User: How can a nanobody grip a strand surface where water-shy side chains lie beside charged arginines? The target is a bacterial DUF3168 domain-containing protein.

Target sequence: MTASDFKLYAYSVPFLCGEQADPCCACAPLRPGRYATEINIHNWQGKPAPLLKRAIPLVLAGAVGGREPAVQAAKTLEALLLPAHNATMDDCCRLTALLLGAPPAGPLPLTAGILEIISTVELNVTAVYTASDGGGAPSIDVQQIVARTLTL

Starting nanobody, numbered sequentially along the chain: QVQLVESGGGSAQPGGSLRLSCAVSGSIDDSSAMGWFRQAPGKQRELVARILRFDEPKNYADSVKGRFTISRDNGWNTVYLQSNSLKPEDSAVYYCNVAEIDFGHMSSYDYWGQGTQVTVSS

Structure prediction before any mutation:
Amino acid sequence: MTASDFKLYAYSVPFLCGEQADPCCACAPLRPGRYATEINIHNWQGKPAPLLKRAIPLVLAGAVGGREPAVQAAKTLEALLLPAHNATMDDCCRLTALLLGAPPAGPLPLTAGILEIISTVELNVTAVYTASDGGGAPSIDVQQIVARTLTL
Amino acid sequence: QVQLVESGGGSAQPGGSLRLSCAVSGSIDDSSAMGWFRQAPGKQRELVARILRFDEPKNYADSVKGRFTISRDNGWNTVYLQSNSLKPEDSAVYYCNVAEIDFGHMSSYDYWGQGTQVTVSS
Repeated sequence: MTASDFKLYAYSVPFLCGEQADPCCACAPLRPGRYATEINIHNWQGKPAPLLKRAIPLVLAGAVGGREPAVQAAKTLEALLLPAHNATMDDCCRLTALLLGAPPAGPLPLTAGILEIISTVELNVTAVYTASDGGGAPSIDVQQIVARTLTL
Repeated sequence: QVQLVESGGGSAQPGGSLRLSCAVSGSIDDSSAMGWFRQAPGKQRELVARILRFDEPKNYADSVKGRFTISRDNGWNTVYLQSNSLKPEDSAVYYCNVAEIDFGHMSSYDYWGQGTQVTVSS
């Protein structure tokens, strides 16, 4: 009779934060420029949503840690409760503070990776990516992040 | 490798209480669910109570709601089941469970203890 009634929703969100300077060497992760990501998490449901947030940093403050054949494990960043009809944001300031242990004091060398968000409540997760090379208006892209689901 | 060891089973009178404990060793992912199942003779194993590690949303079987409480220590090394107002129909072998989620296969890997007997006299 009894079946699991925990349904989990998992969101895998790439993030790009900080500056890729002109490379002195051949293997820069990205083209030179400034990058920012804002991850918006909206609980449009009528009940509170517990969130587990984990990150997999592939480039951390300029240091490449996740270039094949190297792999990186997820690190727990935080857990929180997002009330019904509320929203929250993980922008580059928040993500890099959690990953580095303190807010950055100045221009941040590139930090990039994957943010995992896991909840028992289906959420609306949207990523906003901006990039500039110092010339004109920044580029912007907005992506809806689709959940993967699992019933326990 | 995850190992689970139950304790705290035994005999109780109707209306009595028992506190079951499950010692958890090994590395467990923080998205895992932990819980208790039970199996009476001739019946299928059924969920009694389950808790997620990243939050305290709890799932109880209808037959135990209001009587049983699942809890854990701060380090998630022990999971407890406080079983109050016991009835003869609660008599079963109680198993601790950890369900580690595999999003790649959209499934879970379950770990089970050896079980502890709870007997409530009629």

Advisor: It has to cover nonpolar surface without burying unpartnered charges. Binder CDR1 starts beside target Leu52 and Arg54, CDR2 spans Phe6, Pro50 and Ile118, and CDR3 reaches Leu8 and Arg148 to Leu152. Every structure and binding effect here is a computational prediction, not a measurement.

User: Each trial is compared with the parent sequence, the best design so far. Binder Ile51 in CDR2 grazes target Phe6. Would you expect I51Y to destabilise the complex?

Advisor: No, predicted stability stays about the same, so the parent stands. Tyrosine also just grazes Phe6. Small packing gains elsewhere may offset the loss of binder Asp30's salt bridge to target Arg54.

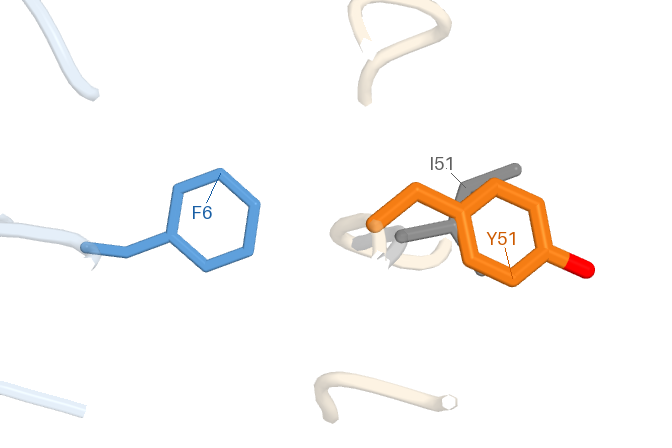
I51Y beside target Phe6, with the old side chain gray, the new one orange and target residues blue. Dashes in these pictures mark polar contacts in a single prediction; only those that persist from model to model count as bonds in the text.

User: Binder Ser31 in CDR1 brushes target Leu52, Arg54 and Ile118, while Gly104 in CDR3 brushes Arg148. Verdict on S31G+G104F?

Advisor: Neutral in the prediction, and neither swap is kept. Gly31 loses touch with Ile118. Phe104 hydrogen-bonds to Arg148 through the backbone, which needs no aromatic ring.

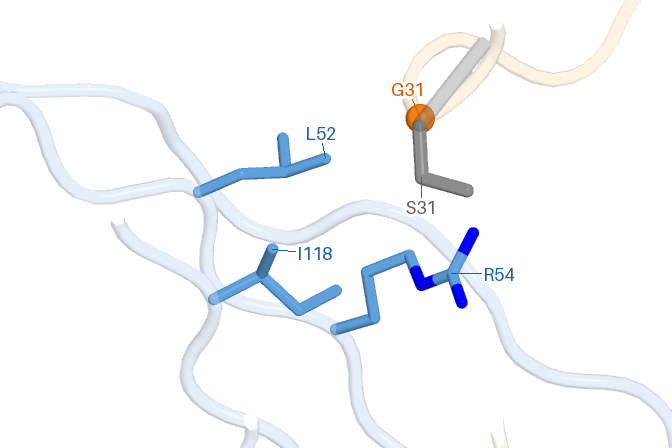
S31G with target Leu52, Arg54 and Ile118.

User: Binder Asp30 lies against target Leu52, pairs with Arg54 and hydrogen-bonds to Thr76. Binder Arg50 rests on target Phe6. What does D30S+R50E do to binding?

Advisor: Predicted binding weakens, with no reliable pose. Removing a salt bridge or putting an acid against an aromatic face could each be responsible.

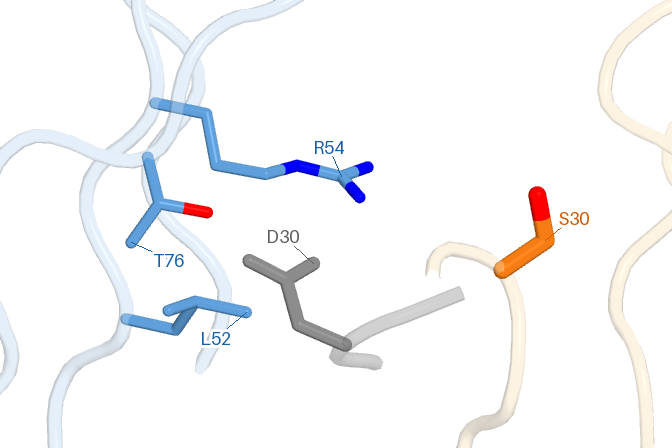
D30S, overlaid on the parent's pose, with target Leu52, Arg54 and Thr76.

User: Imagine D30K+A33W+N59R. Besides Asp30, it replaces binder Ala33, which skims target Leu152, and Asn59, which lies on Phe6. How would affinity compare?

Advisor: Predicted affinity is lower, and the binder's placement is uncertain. Lysine might repel target Arg54, or tryptophan or arginine might crowd the Phe6 region; the trial cannot separate these.

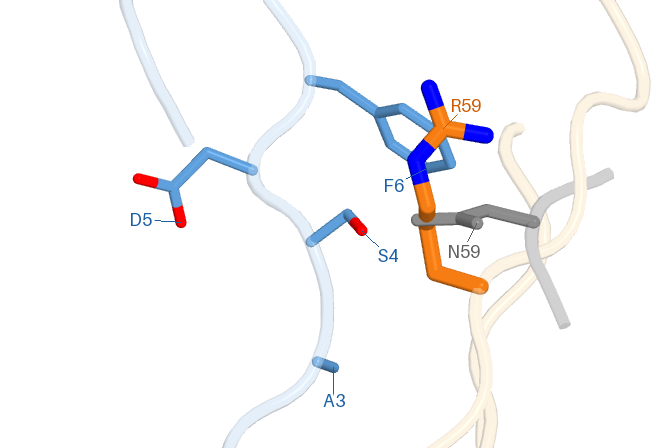
N59R with target Ala3, Ser4, Asp5 and Phe6.

User: In CDR2, binder Arg50 and Leu52 touch target Phe6, and binder Phe54 covers target Pro50, Leu51, Leu52 and Ile118. Is R50Y+L52F+F54Y better, worse or the same?

Advisor: Worse, by prediction, with no dependable binding arrangement. Two new rings and a hydroxyl may be more than this patch accommodates.

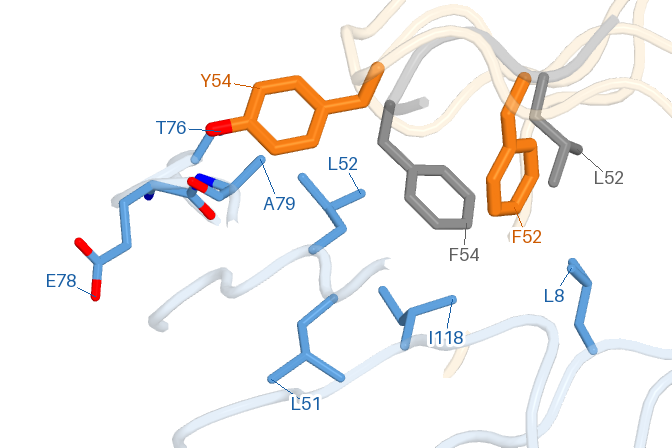
F54Y and L52F with target Leu8, Leu51, Leu52, Thr76, Glu78, Ala79 and Ile118.

User: Binder Ile101 in CDR3 nestles among target Leu8, Leu150 and Leu152, and binder Leu52 meets Phe6. Would L52G+I101E destabilise the complex?

Advisor: Yes, it is likely destabilised, and no clear pose emerges. Glycine removes a packing side chain and glutamate brings charge among leucines, so either could hurt.

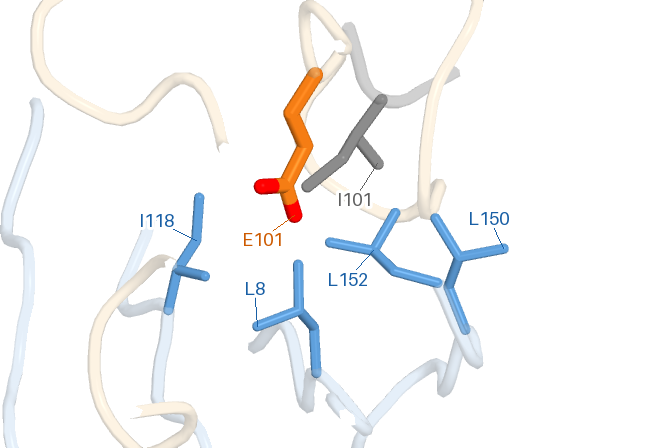
I101E, overlaid on the parent's pose, with target Leu8, Ile118, Leu150 and Leu152.

User: Verdict on D30P+L52R, replacing the binder's acid beside target Arg54 and its leucine on Phe6?

Advisor: Predicted to be detrimental, without a trustworthy pose. Proline removes the charge and constrains CDR1, while arginine may be hard to bury near Phe6.

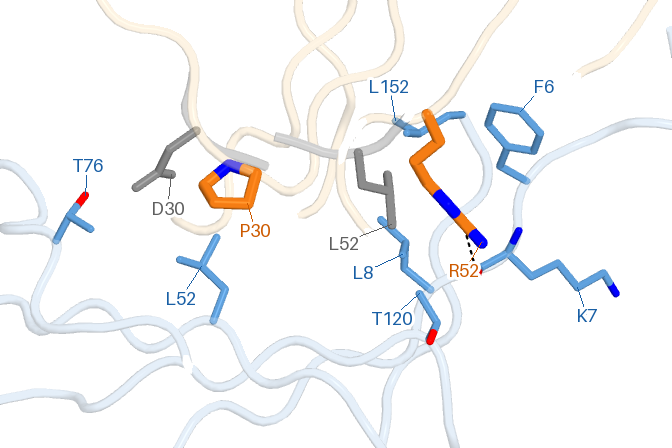
L52R and D30P with target Phe6, Lys7, Leu8, Leu52, Thr76, Thr120 and Leu152.

User: Binder Ser31 only brushes its neighbours, and Pro57 in CDR2 skims target Phe6 and Pro50. What consequence does S31F+P57T have?

Advisor: Essentially none for predicted binding, so the parent remains. Phe31 settles against target Leu52, Arg54 and Ile118, and Thr57 against Phe6. Binder Asp30 loses its salt bridge, perhaps cancelling the gain.

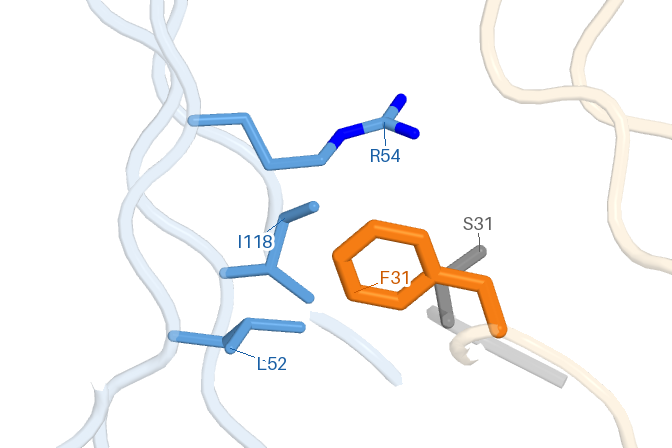
S31F with target Leu52, Arg54 and Ile118.

User: Binder Leu52 leans on target Phe6, Lys58 grazes it, and Ser107 in CDR3 grazes Leu150. How would the affinity of L52I+K58Y+S107I compare?

Advisor: It is predicted to be lower. With no reliable pose, contacts cannot explain why, though added hydrophobicity alone is evidently not enough.

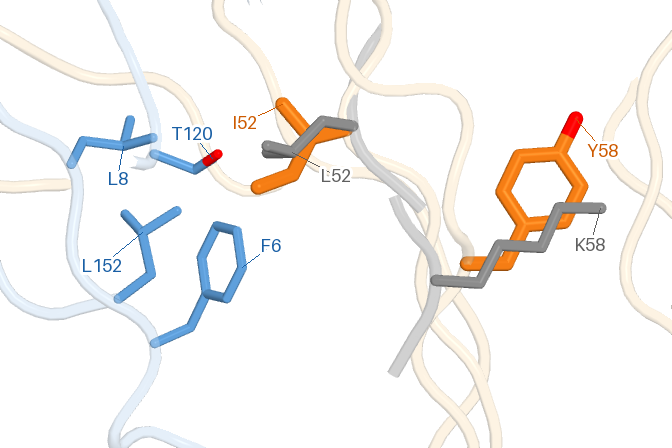
L52I and K58Y with target Phe6, Leu8, Thr120 and Leu152.

User: Binder Ala33 in CDR1 only just reaches target Leu152. Is A33V better, worse or the same?

Advisor: Better in the prediction, and it becomes the parent sequence. Val33 contacts both target Phe6 and Leu152, its extra methyl groups probably filling a small nonpolar gap.

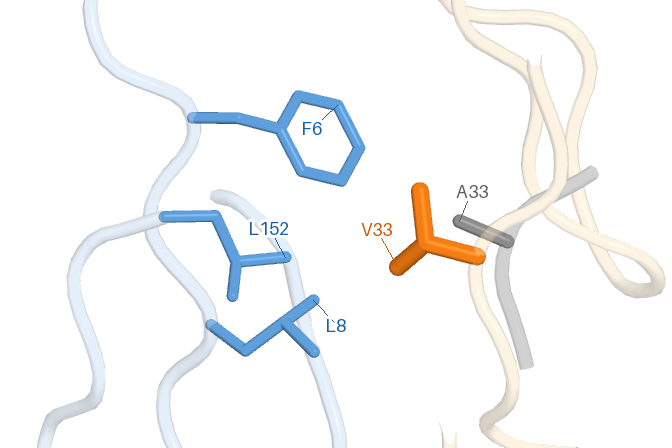
A33V with target Phe6, Leu8 and Leu152.

User: Binder Pro57 and Glu100 now have no consistent target contact, while Phe103 in CDR3 covers target Leu8, Ala10 and Ile118. Would P57T+E100D+F103P destabilise the complex?

Advisor: No, predicted stability is similar, and the parent is retained. The pose shifts: Pro103 makes no lasting contact, Thr57 meets target Phe6, and Asp100 pairs with target Arg54 as binder Asp29 lets go. The new contacts may compensate for the missing ring.

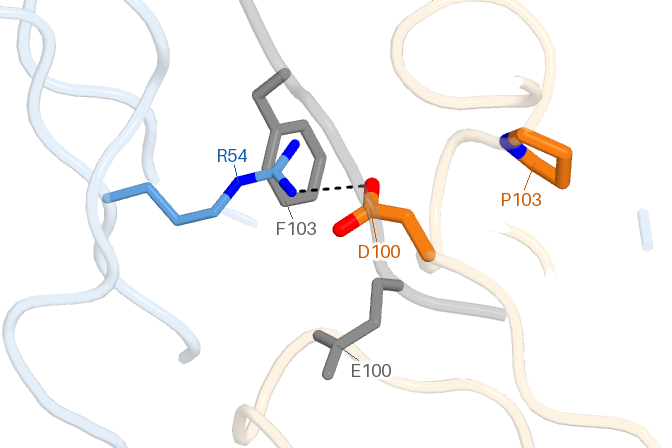
F103P and E100D with target Arg54, the old binder overlaid on the new pose.

User: In this parent, binder Leu52 touches target Phe6, Leu8 and Thr120, and Lys58 has no regular partner. Verdict on L52V+K58T?

Advisor: Beneficial, as modelled, and both swaps carry forward. Val52 keeps only Phe6, Thr58 has no steady partner, and binder Phe103 loses target Leu8. These contacts do not explain the gain, and neither swap can be credited alone.

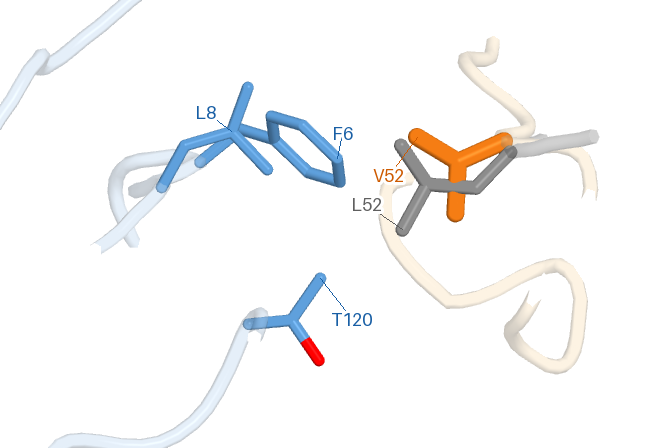
L52V with target Phe6, Leu8 and Thr120.

User: Binder Asp55 in CDR2 rests on target Pro50 and hydrogen-bonds to Thr120. What does D55P do to binding?

Advisor: Predicted binding becomes weaker. Pro55 trades those partners for target Ala79 and Leu80. Its rigid backbone may redirect the loop away from Pro50.

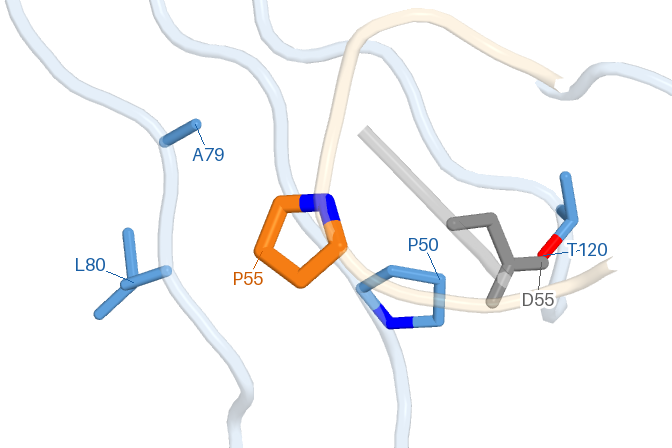
D55P with target Pro50, Ala79, Leu80 and Thr120.

User: Imagine S31E+D55A+G104Q. Binder Ser31 brushes target Leu8, Leu52, Arg54 and Ile118, Asp55 meets Pro50 and Thr120, and Gly104 has a backbone hydrogen bond to Arg148. How would affinity compare?

Advisor: Predicted affinity is higher, and all three join the parent sequence. Glu31 lies against target Ile118 and takes over the Arg54 salt bridge from binder Asp29 and Asp30. Gln104 keeps the backbone bond. Ala55 keeps Pro50 but loses Thr120, suggesting that hydrogen bond is dispensable. Glutamate's reach may help, but no swap is isolated.

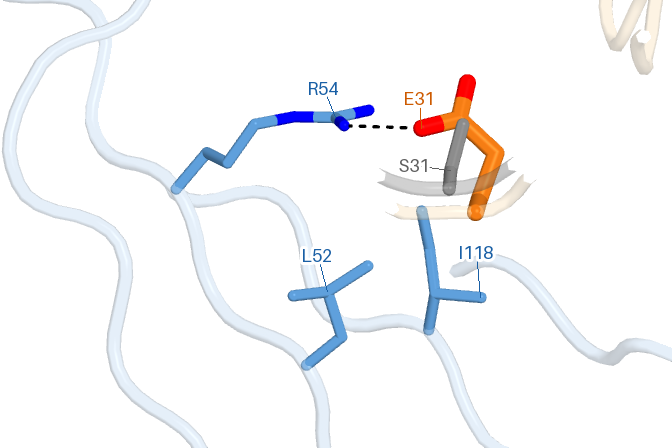
S31E with target Leu52, Arg54 and Ile118.

User: Binder Asp30 now touches target Leu52, Val33 touches Phe6 and Leu152, and Phe103 covers Leu8, Ala10 and Ile118. Is D30S+V33I+F103L better, worse or the same?

Advisor: Far worse, by prediction. Ser30 hydrogen-bonds to target Thr76, and Ile33 adds Leu8. Leu103 keeps Ile118 and gains a backbone bond to Arg148 but gives up Leu8 and Ala10, while binder Glu31 loses Ile118. Poorer packing is plausible, yet an earlier variant tolerates proline at 103, so losing the ring may not be the whole explanation.

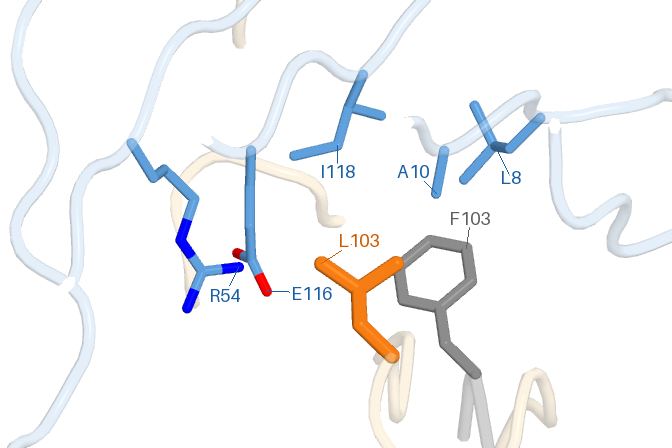
F103L with target Leu8, Ala10, Arg54, Glu116 and Ile118.

User: Binder Phe54 spreads across target Pro50, Leu52, Ile118, Ser119 and Thr120. Would F54I destabilise the complex?

Advisor: Yes, the predicted loss is large, and no credible pose remains. Isoleucine is also hydrophobic, so the broad, flat shape of phenylalanine probably matters here.

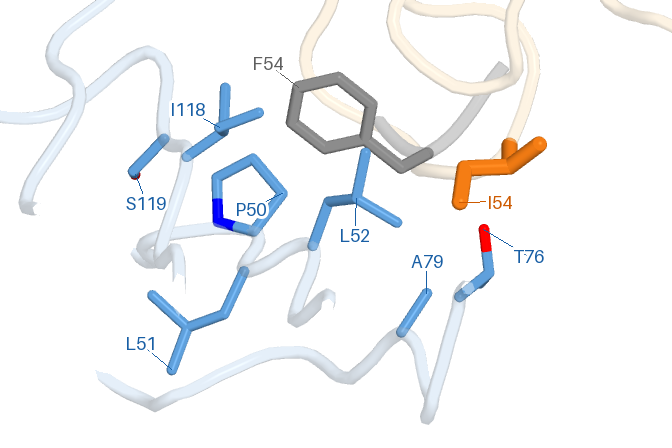
F54I with target Pro50, Leu51, Leu52, Thr76, Ala79, Ile118 and Ser119.

User: Which design is best overall?

Advisor: The one carrying S31E+A33V+L52V+D55A+K58T+G104Q. It is predicted to be far better than the start, with moderate confidence in its interface.

Final sequence: QVQLVESGGGSAQPGGSLRLSCAVSGSIDDESVMGWFRQAPGKQRELVARIVRFAEPTNYADSVKGRFTISRDNGWNTVYLQSNSLKPEDSAVYYCNVAEIDFQHMSSYDYWGQGTQVTVSS

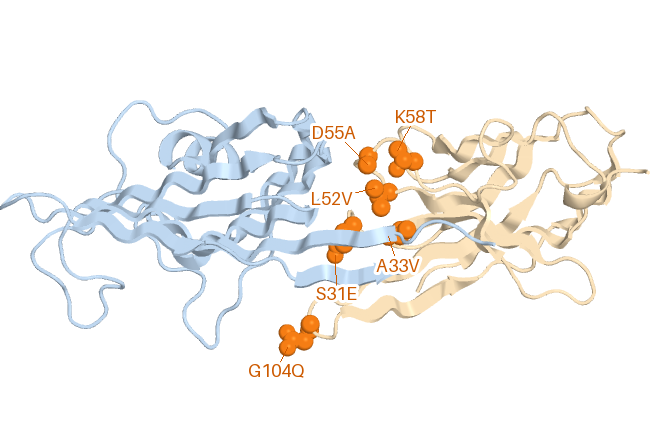
The whole final complex, with the target pale blue, the binder pale orange and side chains that differ from the start as orange spheres.

User: What does this target want from a binder?

Advisor: The predictions favor closely fitted nonpolar contacts with an acid beside them. The clearest evidence supports phenylalanine at binder position 54, over target Pro50, Leu52 and Ile118, and valine at 33, against Phe6 and Leu152. Binder Arg50, Val52 and Asn59 also surround Phe6. In CDR3, Ile101, Phe103 and Met106 cover the nonpolar surface around target Leu8, Ala10 and Leu150, though none is tested alone.

Target Arg54 takes an acidic partner, Glu31 in the best design, and Arg148 hydrogen-bonds to the binder backbone at 104. Alanine fits at binder 55, beside target Pro50.

The predictions disfavor isoleucine at binder 54 and proline at 55. Charge at 52 or 101, large rings at 33 or 52, and replacements of Asp30 occur only in losing combinations, so they call for caution without individual blame.